Design review of a minibinder against PTS fructose transporter subunit IIA

The target, PTS fructose transporter subunit IIA from Paenibacillus (possibly one domain of it), had this sequence: MLITELLDKNYIELNLKGSTKQAVISELGDLLMNGGALTDQAKYENAVLAREEEASTGIGFGIAIPHGKSEGVAKPAIALGIKREGLDWESIDDEDATIIFMLAIPQHQAGNEHLKVLQQLSRKLVDDDFRAALAAAADKDEIYSLLSQIAV

The starting design was a 71-residue minibinder: MKYTKKELIERFFELAEKAPSKDASREEKIEFIKSLGKLYAEVGSDLDEEDKDDIGILKFVAEEIIYEIFN

The two are predicted to dock like this:
């Protein structure tokens, strides 16, 4: 599965407005719902928040990866939001999150396909050059192009 | 034994790709987790304080695998 199959420029928000984890998750959930990836936004967002309660998805480097598997997800998708001011995501390195990847996974997804997507993304995020390019991106087209380089 | 940071990270992801399905036996799941934990500990023992963010990403991947194969 190519990560580009989960991407859409309409799922990218360069200026997140929310000031809490829950507000940002809802803001990105709006993008996914409007783009047709969700059938029940509240159910999906509850799954994301429940996952956050198990352990924070703030992985360091200013990055968070909230995600949920839910019956409210029609098709797998990734939303990306940028919070330039930073937001406390309880990250392992105690730094604020400025780039938020939100992964939506259908409840009945066969196998561990979402793990493959998370691993592909995480493998690129350990690359300092990739993170720098992502942080320097000027628009949605550039972000989409960078993310399109991630492949199975 | 000494591996570069890049080599340790690559070995970690190579092992992670072999994660058992959630339908696998409990014994298979536990053996996989032990193997991944050994490699994760090797990565941590060879990295200094400024590499803690790389360790955080690997910890995240391991935790997601554990969450999925048991749920």
């Amino acid at each position: 599965m190519l990560i580009t199959e989960l991407l859409d420029k309409n799922y990218i928000e360069l200026n997140l407005k929310g000031s809490t984890k829950q507000a940002v998750i809802s803001e990105l959930g709006d993008l996914l719902m409007n783009g047709g990836a969700l059938t029940d936004q509240a159910k999906y967002e509850n799954a994301v928040l429940a996952r956050e309660e198990e352990a924070s998805t703030g992985i360091g480097f200013g990055i968070a990866i909230p995600h949920g598997k839910s019956e409210g997800v029609a098709k797998p998708a990734i939303a990306l939001g940028i919070k330039r001011e930073g937001l406390d995501w309880e990250s392992i390195d105690d730094e604020d999150a400025t780039i938020i990847f939100m992964l939506a996974i259908p409840q009945h997804q066969a196998g561990n396909e979402h793990l493959k997507v998370l691993q592909q993304l995480s493998r690129k995020l350990v690359d300092d050059d990739f993170r720098a390019a992502l942080a320097a991106a000027a628009d949605k087209d550039e972000i989409y192009s960078l993310l399109s380089q991630i492949a199975v | 034994m000494k591996y570069t940071k890049k080599e340790l990270i690559e070995r970690f992801f190579e092992l992670a790709e072999k994660a058992p399905s959630k339908d696998a036996s409990r014994e298979e799941k536990i053996e996989f987790i032990k193997s991944l934990g050994k490699l994760y500990a090797e990565v941590g023992s060879d990295l200094d304080e400024e590499d803690k963010d790389d360790i955080g990403i690997l910890k995240f991947v391991a935790e997601e695998i554990i969450y999925e194969i048991f749920n």

The site combined a helical stretch of the target, from His114 to Val126, with loops carrying Ile59 and Phe61 and a polar group made up of Arg51, His67 and Lys69. The binder faced it with helices 1 and 3. Every structure and every effect on binding described here came from computation, not experiment. Each round applied mutations to the template, the best binder so far, and was judged against it.

Round 1 combined E10W, E63Q and E68R, and the variant's engagement with the target likely faded. Binder Glu10 had formed a salt bridge with the target's Arg123 and Glu68 another with its Lys69, while Glu63 only grazed its Ala55. The variant could not be placed reliably, but giving up both acids and putting a positive charge near Lys69 were plausible costs.

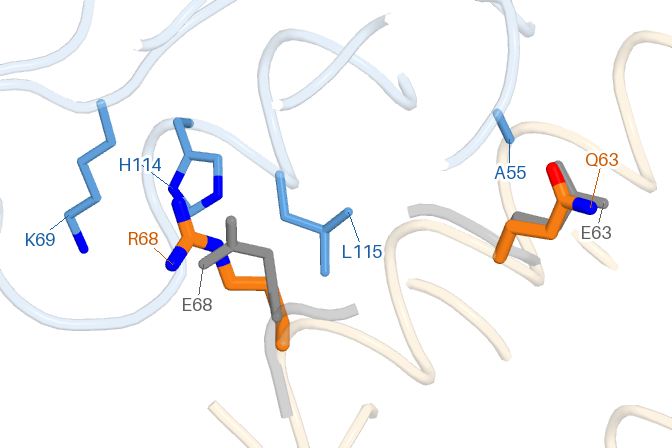
E68R and E63Q are shown with target Ala55, Lys69, His114 and Leu115, with old side chains gray, new ones orange and target residues blue. Here and below, any dashes link polar atoms that lie close in one sampled model; a bond that most other predictions lack is treated as absent in the text.

Round 2 paired F13Y with I57M, which was predicted to be detrimental. Binder Phe13 had rested against target Ser122 and Arg123, and Ile57 had nestled among target Ile59, Phe61, Ser122, Leu125 and Val126. No dependable pose emerged. Either the added hydroxyl or the longer, more flexible methionine may have spoiled a close fit.

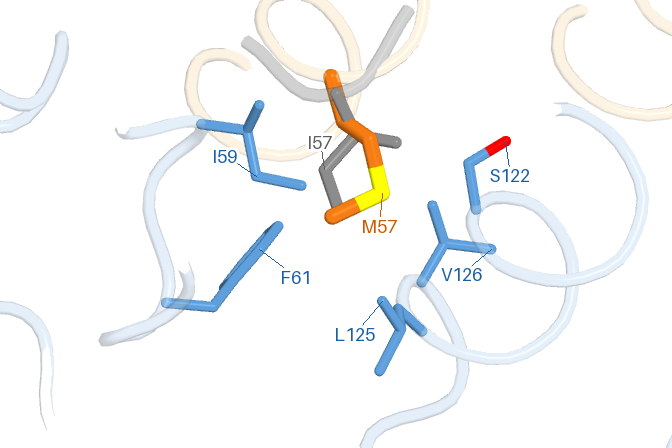
I57M is shown with target Ile59, Phe61, Ser122, Leu125 and Val126.

When round 3 introduced A16L, P20Y and E64P, the computed verdict was impairment. Binder Ala16 and Pro20 had been marginal contacts, whereas Glu64 had made a salt bridge with target Arg51 and a hydrogen bond to target His67. The new arrangement was uncertain. Proline was the leading suspect, since it could make neither bond and tends to disrupt helices.

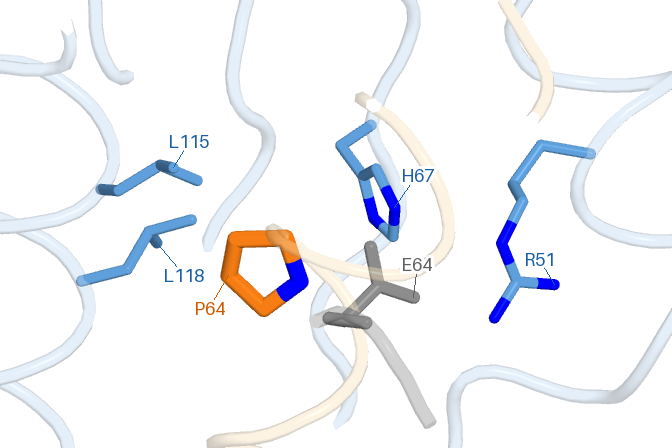
E64P is shown with target Arg51, His67, Leu115 and Leu118.

Round 4 tried S21R, and engagement likely remained steady. The arginine in this binder loop merely brushed target Asn112, as the serine had. The longer side chain apparently found nothing to hold, and it was not kept.

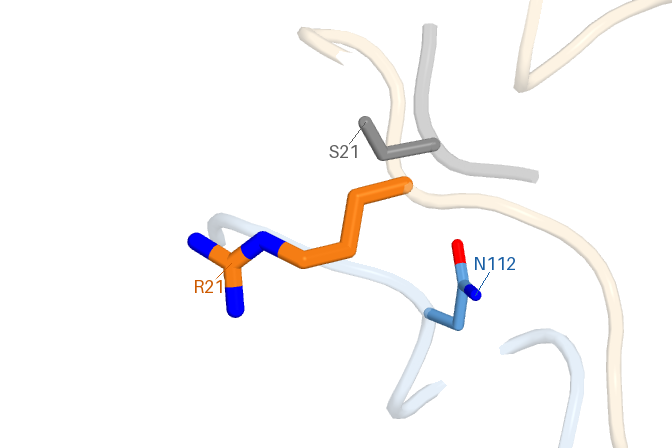
S21R is shown with target Asn112.

In round 5, E68P was modelled as detrimental to binding. Besides pairing with target Lys69, binder Glu68 had hydrogen-bonded to target His114 and lain against Leu115. The variant gave no trustworthy pose, probably because proline removed the acid and strained the end of helix 3.

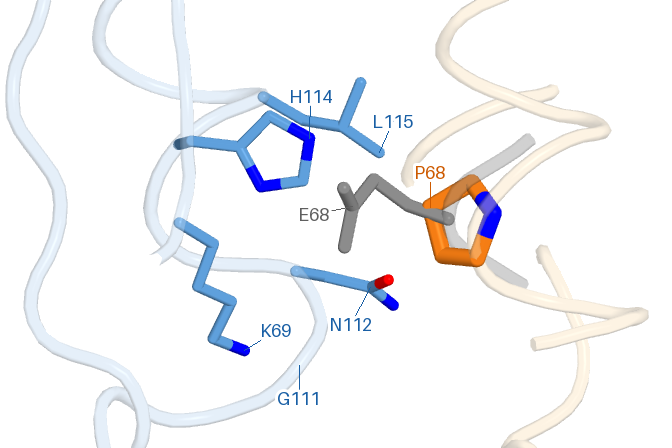
E68P is shown with target Lys69, Gly111, Asn112, His114 and Leu115.

With F13Q in round 6, the prediction was weaker binding. The binder's ring had covered target Ser122 and Arg123, and with glutamine there the binder's position became uncertain. This single mutation suggested that the spot needed a broad nonpolar face, which a flexible amide could not supply.

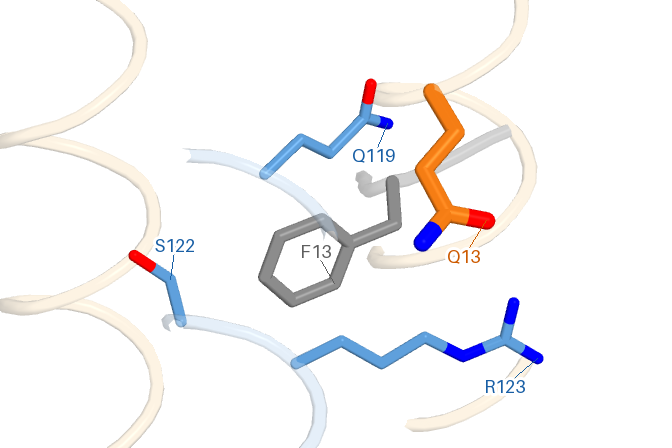
F13Q is shown with target Gln119, Ser122 and Arg123.

Round 7 made D54Q, G56N and I66H, and engagement likely intensified. Binder Gln54 settled against target Val126, which the shorter aspartate had scarcely reached, and Asn56 did likewise with target Ile92. Position 66 had no lasting target contact before or after. Better filling around the hydrophobic patch was a reasonable explanation, though no mutation was isolated. All three entered the template.

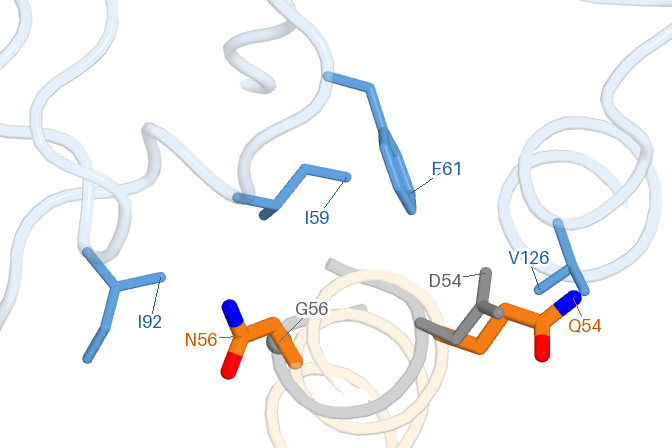
D54Q and G56N are shown with target Ile59, Phe61, Ile92 and Val126.

In round 8, D53G was predicted to be beneficial. Binder Asp53 had leaned on target Phe61 but sat close to the like charge of target Asp93. Glycine gave up most of that packing and removed the acid, so relief from repulsion seems to have outweighed the lost contact. Gly53 was carried forward.

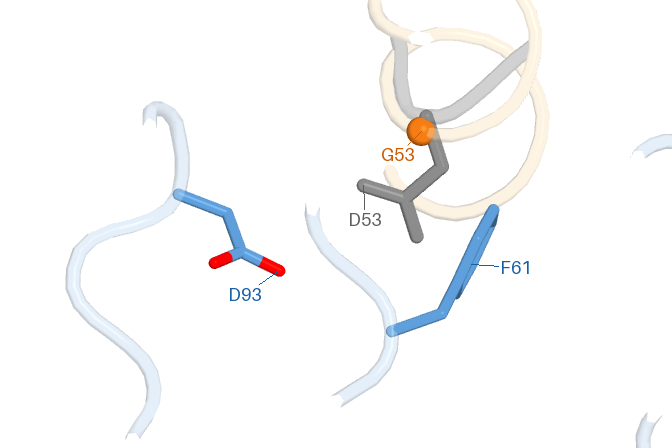
D53G is shown with target Phe61 and Asp93.

Round 9 introduced K6D and E68D, with a computed verdict of essentially no change. Binder position 6 stayed clear of the target. Asp68 lost the salt bridge to target Lys69 but hydrogen-bonded to target His114, which the glutamate was not doing in this template, perhaps an even trade. The template stayed as it was.

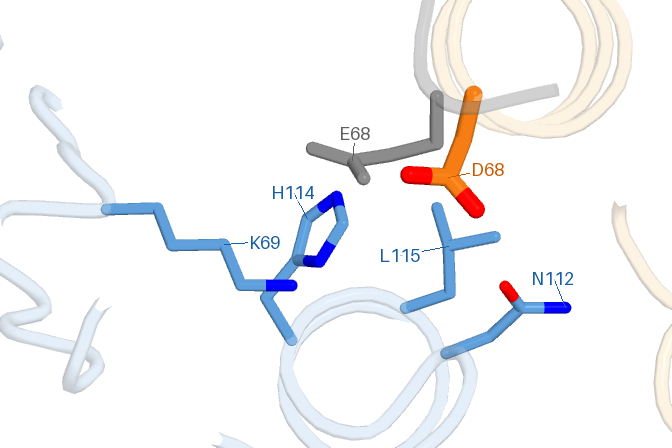
E68D is shown with target Lys69, Asn112, His114 and Leu115.

The E10A and E64N variant of round 10 likely engaged the target less well. Binder position 10 was only in glancing contact with target Arg123 either way. Asn64 hydrogen-bonded to target Arg51 and His67 but lost the salt bridge and the packing against target Leu118, and the binder's Glu68 parted from target Lys69. Neutral hydrogen bonds appeared to be a poor substitute for glutamate's charge and reach.

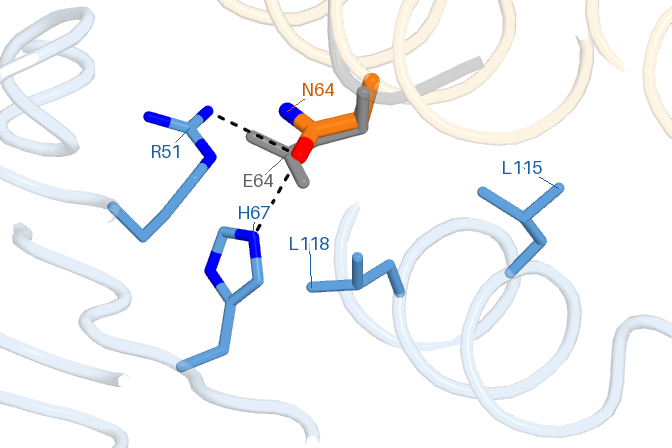
E64N is shown with target Arg51, His67, Leu115 and Leu118.

Round 11 brought together E50K, E64A and E68D, a set expected to be detrimental. Binder Lys50 removed a like-charge pairing with target Asp128 but hardly touched that residue. Ala64 gave up the bonds to target Arg51 and His67, and Asp68 the bridge to target Lys69. These losses probably exceeded any benefit at position 50.

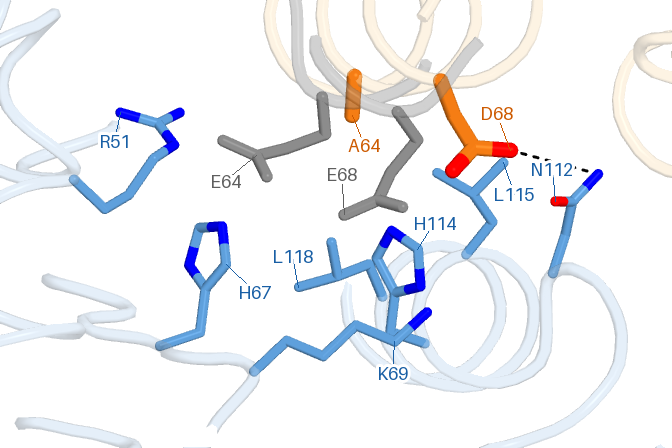
E68D and E64A are shown with target Arg51, His67, Lys69, His114 and Leu118.

When round 12 applied E10R, E17L and Q54M, the predicted impairment was large. Binder Glu17 had formed a salt bridge with target Arg123, and in this template Gln54 hydrogen-bonded to the backbone of target Val126. Neither replacement could make those bonds, and Arg10 may have repelled Arg123. With no reliable pose, the blame could not be divided.

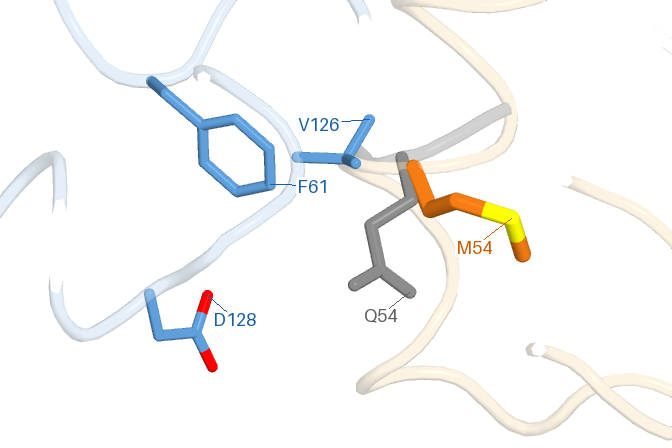
Q54M is shown with target Phe61, Val126 and Asp128.

Round 13 tested E10Q, I57V and I65M, and engagement likely fell sharply. Binder Val57, one carbon smaller than isoleucine, no longer reached target Ile59 or Leu125. Met65 lay against target Gln119 instead of Leu115, binder Phe13 lost target Val126, and position 10 remained marginal. The pattern suggested a loosened hydrophobic center.

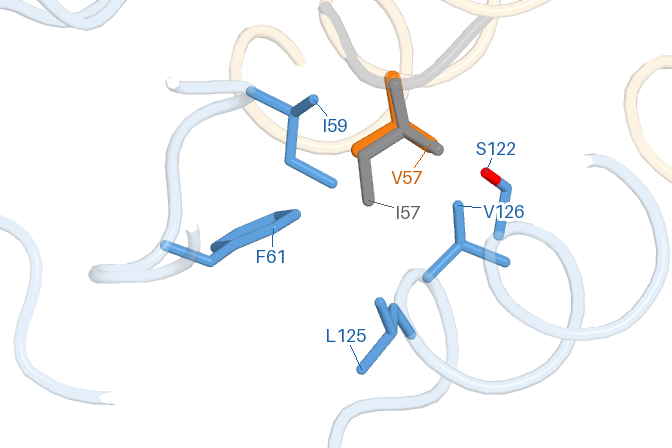
I57V is shown with target Ile59, Phe61, Ser122, Leu125 and Val126.

In round 14, E17S, F60R and I65R were modelled as strongly detrimental. The binder's Phe60 had sat among the target's Thr57, Ile59, Ile65, His67 and Leu118, and the binder's own Ile65 had covered target Leu115. The variant found no convincing placement. Burying positive charges against this largely nonpolar surface was probably costly, and Ser17 could not replace the salt bridge to target Arg123.

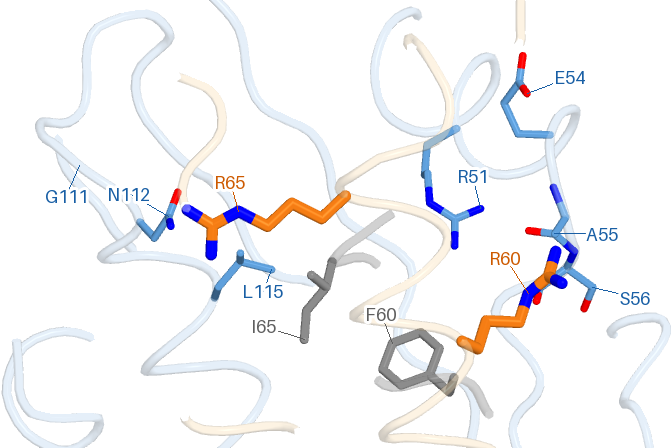
F60R and I65R are shown on the earlier design's pose with target residues including Arg51, Glu54, Asn112 and Leu115.

With G53D, Q54D and N56G in round 15, the computed verdict was severe impairment. These restored the starting residues. Binder Asp53 again approached target Asp93, positions 54 and 56 fell back to faint contacts, and binder Ile9 and Phe13 lost target Val126. Since His66 was still present, it evidently could not sustain the earlier gains alone.

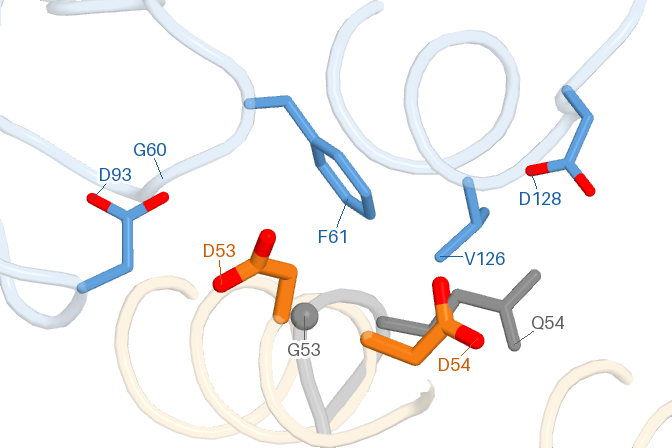
Q54D and G53D are shown with target Gly60, Phe61, Asp93, Val126 and Asp128.

Round 16 paired M1S with S21I, and engagement likely strengthened. Binder Ile21 rested against target Asn112, where serine had no persistent contact in this template, and binder Glu50 gained contact with target Phe61. Position 1 stayed away from the target. A compact, branched side chain may have suited the loop better than the flexible arginine of round 4, although M1S could have contributed. Both mutations joined the template.

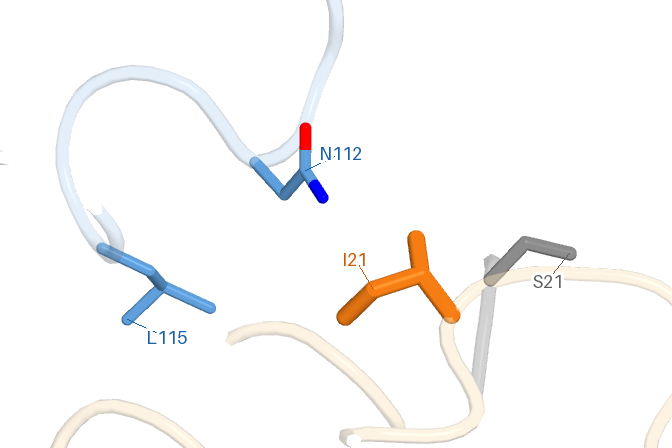
S21I is shown with target Asn112 and Leu115.

In round 17, E14N with E68D was predicted to be detrimental. Binder Asn14 only skimmed target Arg123. Asp68 retained target His114 and Leu115 but lost the bridge to Lys69, and this time glutamate had already been making the His114 bond. Binder Phe13 and Glu50 also lost target Gln119 and Phe61, respectively, which a new contact between binder Tyr67 and target Glu54 apparently did not offset.

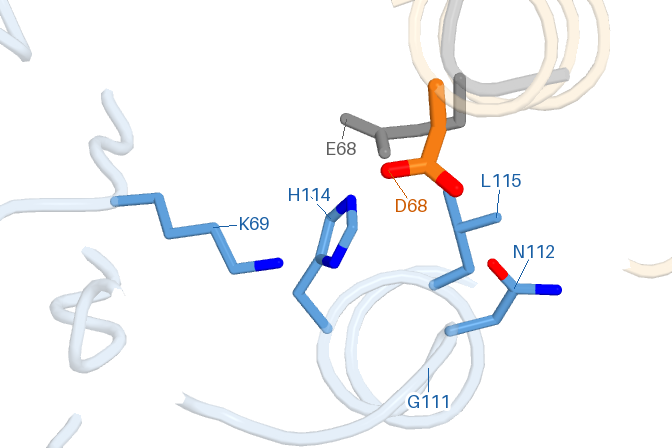
E68D is shown with target Lys69, Gly111, Asn112, His114 and Leu115.

When round 18 introduced I57V and E68Y, the expected result was weaker binding. Binder Val57 again fell short of target Ile59 and Leu125. Tyr68 hydrogen-bonded to target His67 and kept contact with His114 and Leu115, but could not form the Lys69 salt bridge. Either loss could have been responsible.

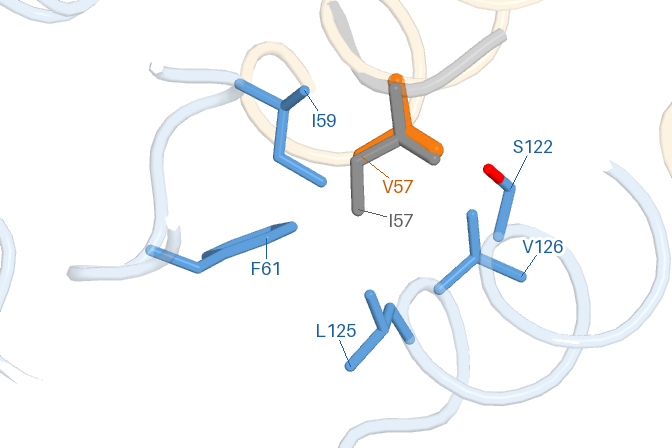
I57V is shown with target Ile59, Phe61, Ser122, Leu125 and Val126.

Round 19 made E68D alone, and engagement likely weakened. The binder's aspartate kept the hydrogen bond to target His114 but seemed too short to bridge to target Lys69, which now had binder Lys22 nearby. The Phe13 and Glu50 contacts lost in round 17 were lost again, though binder Gln54 gained a hydrogen bond to target Asp128. The neutral result of round 9, with K6D on an earlier template, suggested that the cost of this shortening depended on context.

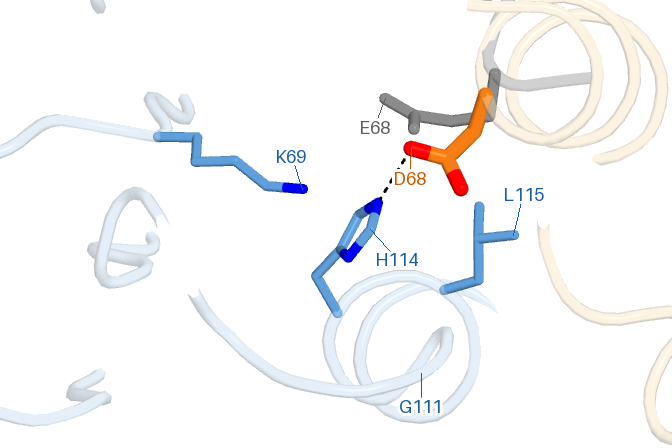
E68D is shown with target Lys69, Gly111, His114 and Leu115.

The best design was the template from round 16, carrying M1S, S21I, D53G, D54Q, G56N and I66H. It had a confidently modelled interface and was predicted to bind far better than the start.

Its sequence was: SKYTKKELIERFFELAEKAPIKDASREEKIEFIKSLGKLYAEVGSDLDEEDKGQINILKFVAEEIHYEIFN

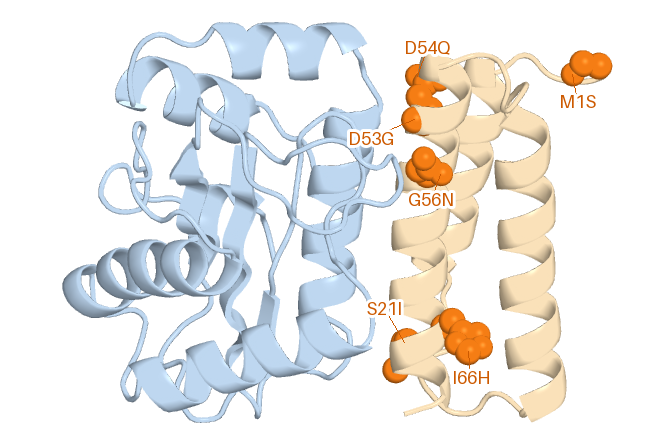
The whole final complex is shown with the target pale blue, the binder pale orange and side chains that differ from the start as orange spheres.

The predictions favored a well-filled nonpolar center on the binder: isoleucine at 57 for target Ile59, Phe61, Leu125 and Val126, phenylalanine at 60 for target Leu118 and its neighbors, isoleucine at 65 for target Leu115, and phenylalanine at 13 over target Ser122 and Arg123. Around that center they favored binder glutamates at 17, 64 and 68, long enough to reach target Arg123, Arg51 and Lys69. At the rim, the preferred designs had neutral amides at 54 and 56 against target Val126 and Ile92, glycine at 53, and isoleucine at 21 beside target Asn112.

The predictions argued against an acid near target Asp93, proline in the contacting part of helix 3, smaller or charged residues in the nonpolar center, and shortening or neutralizing the bridging glutamates. Single mutations supported the preferences at binder positions 13, 53 and 68, while the rest were inferred from contacts and combined mutations.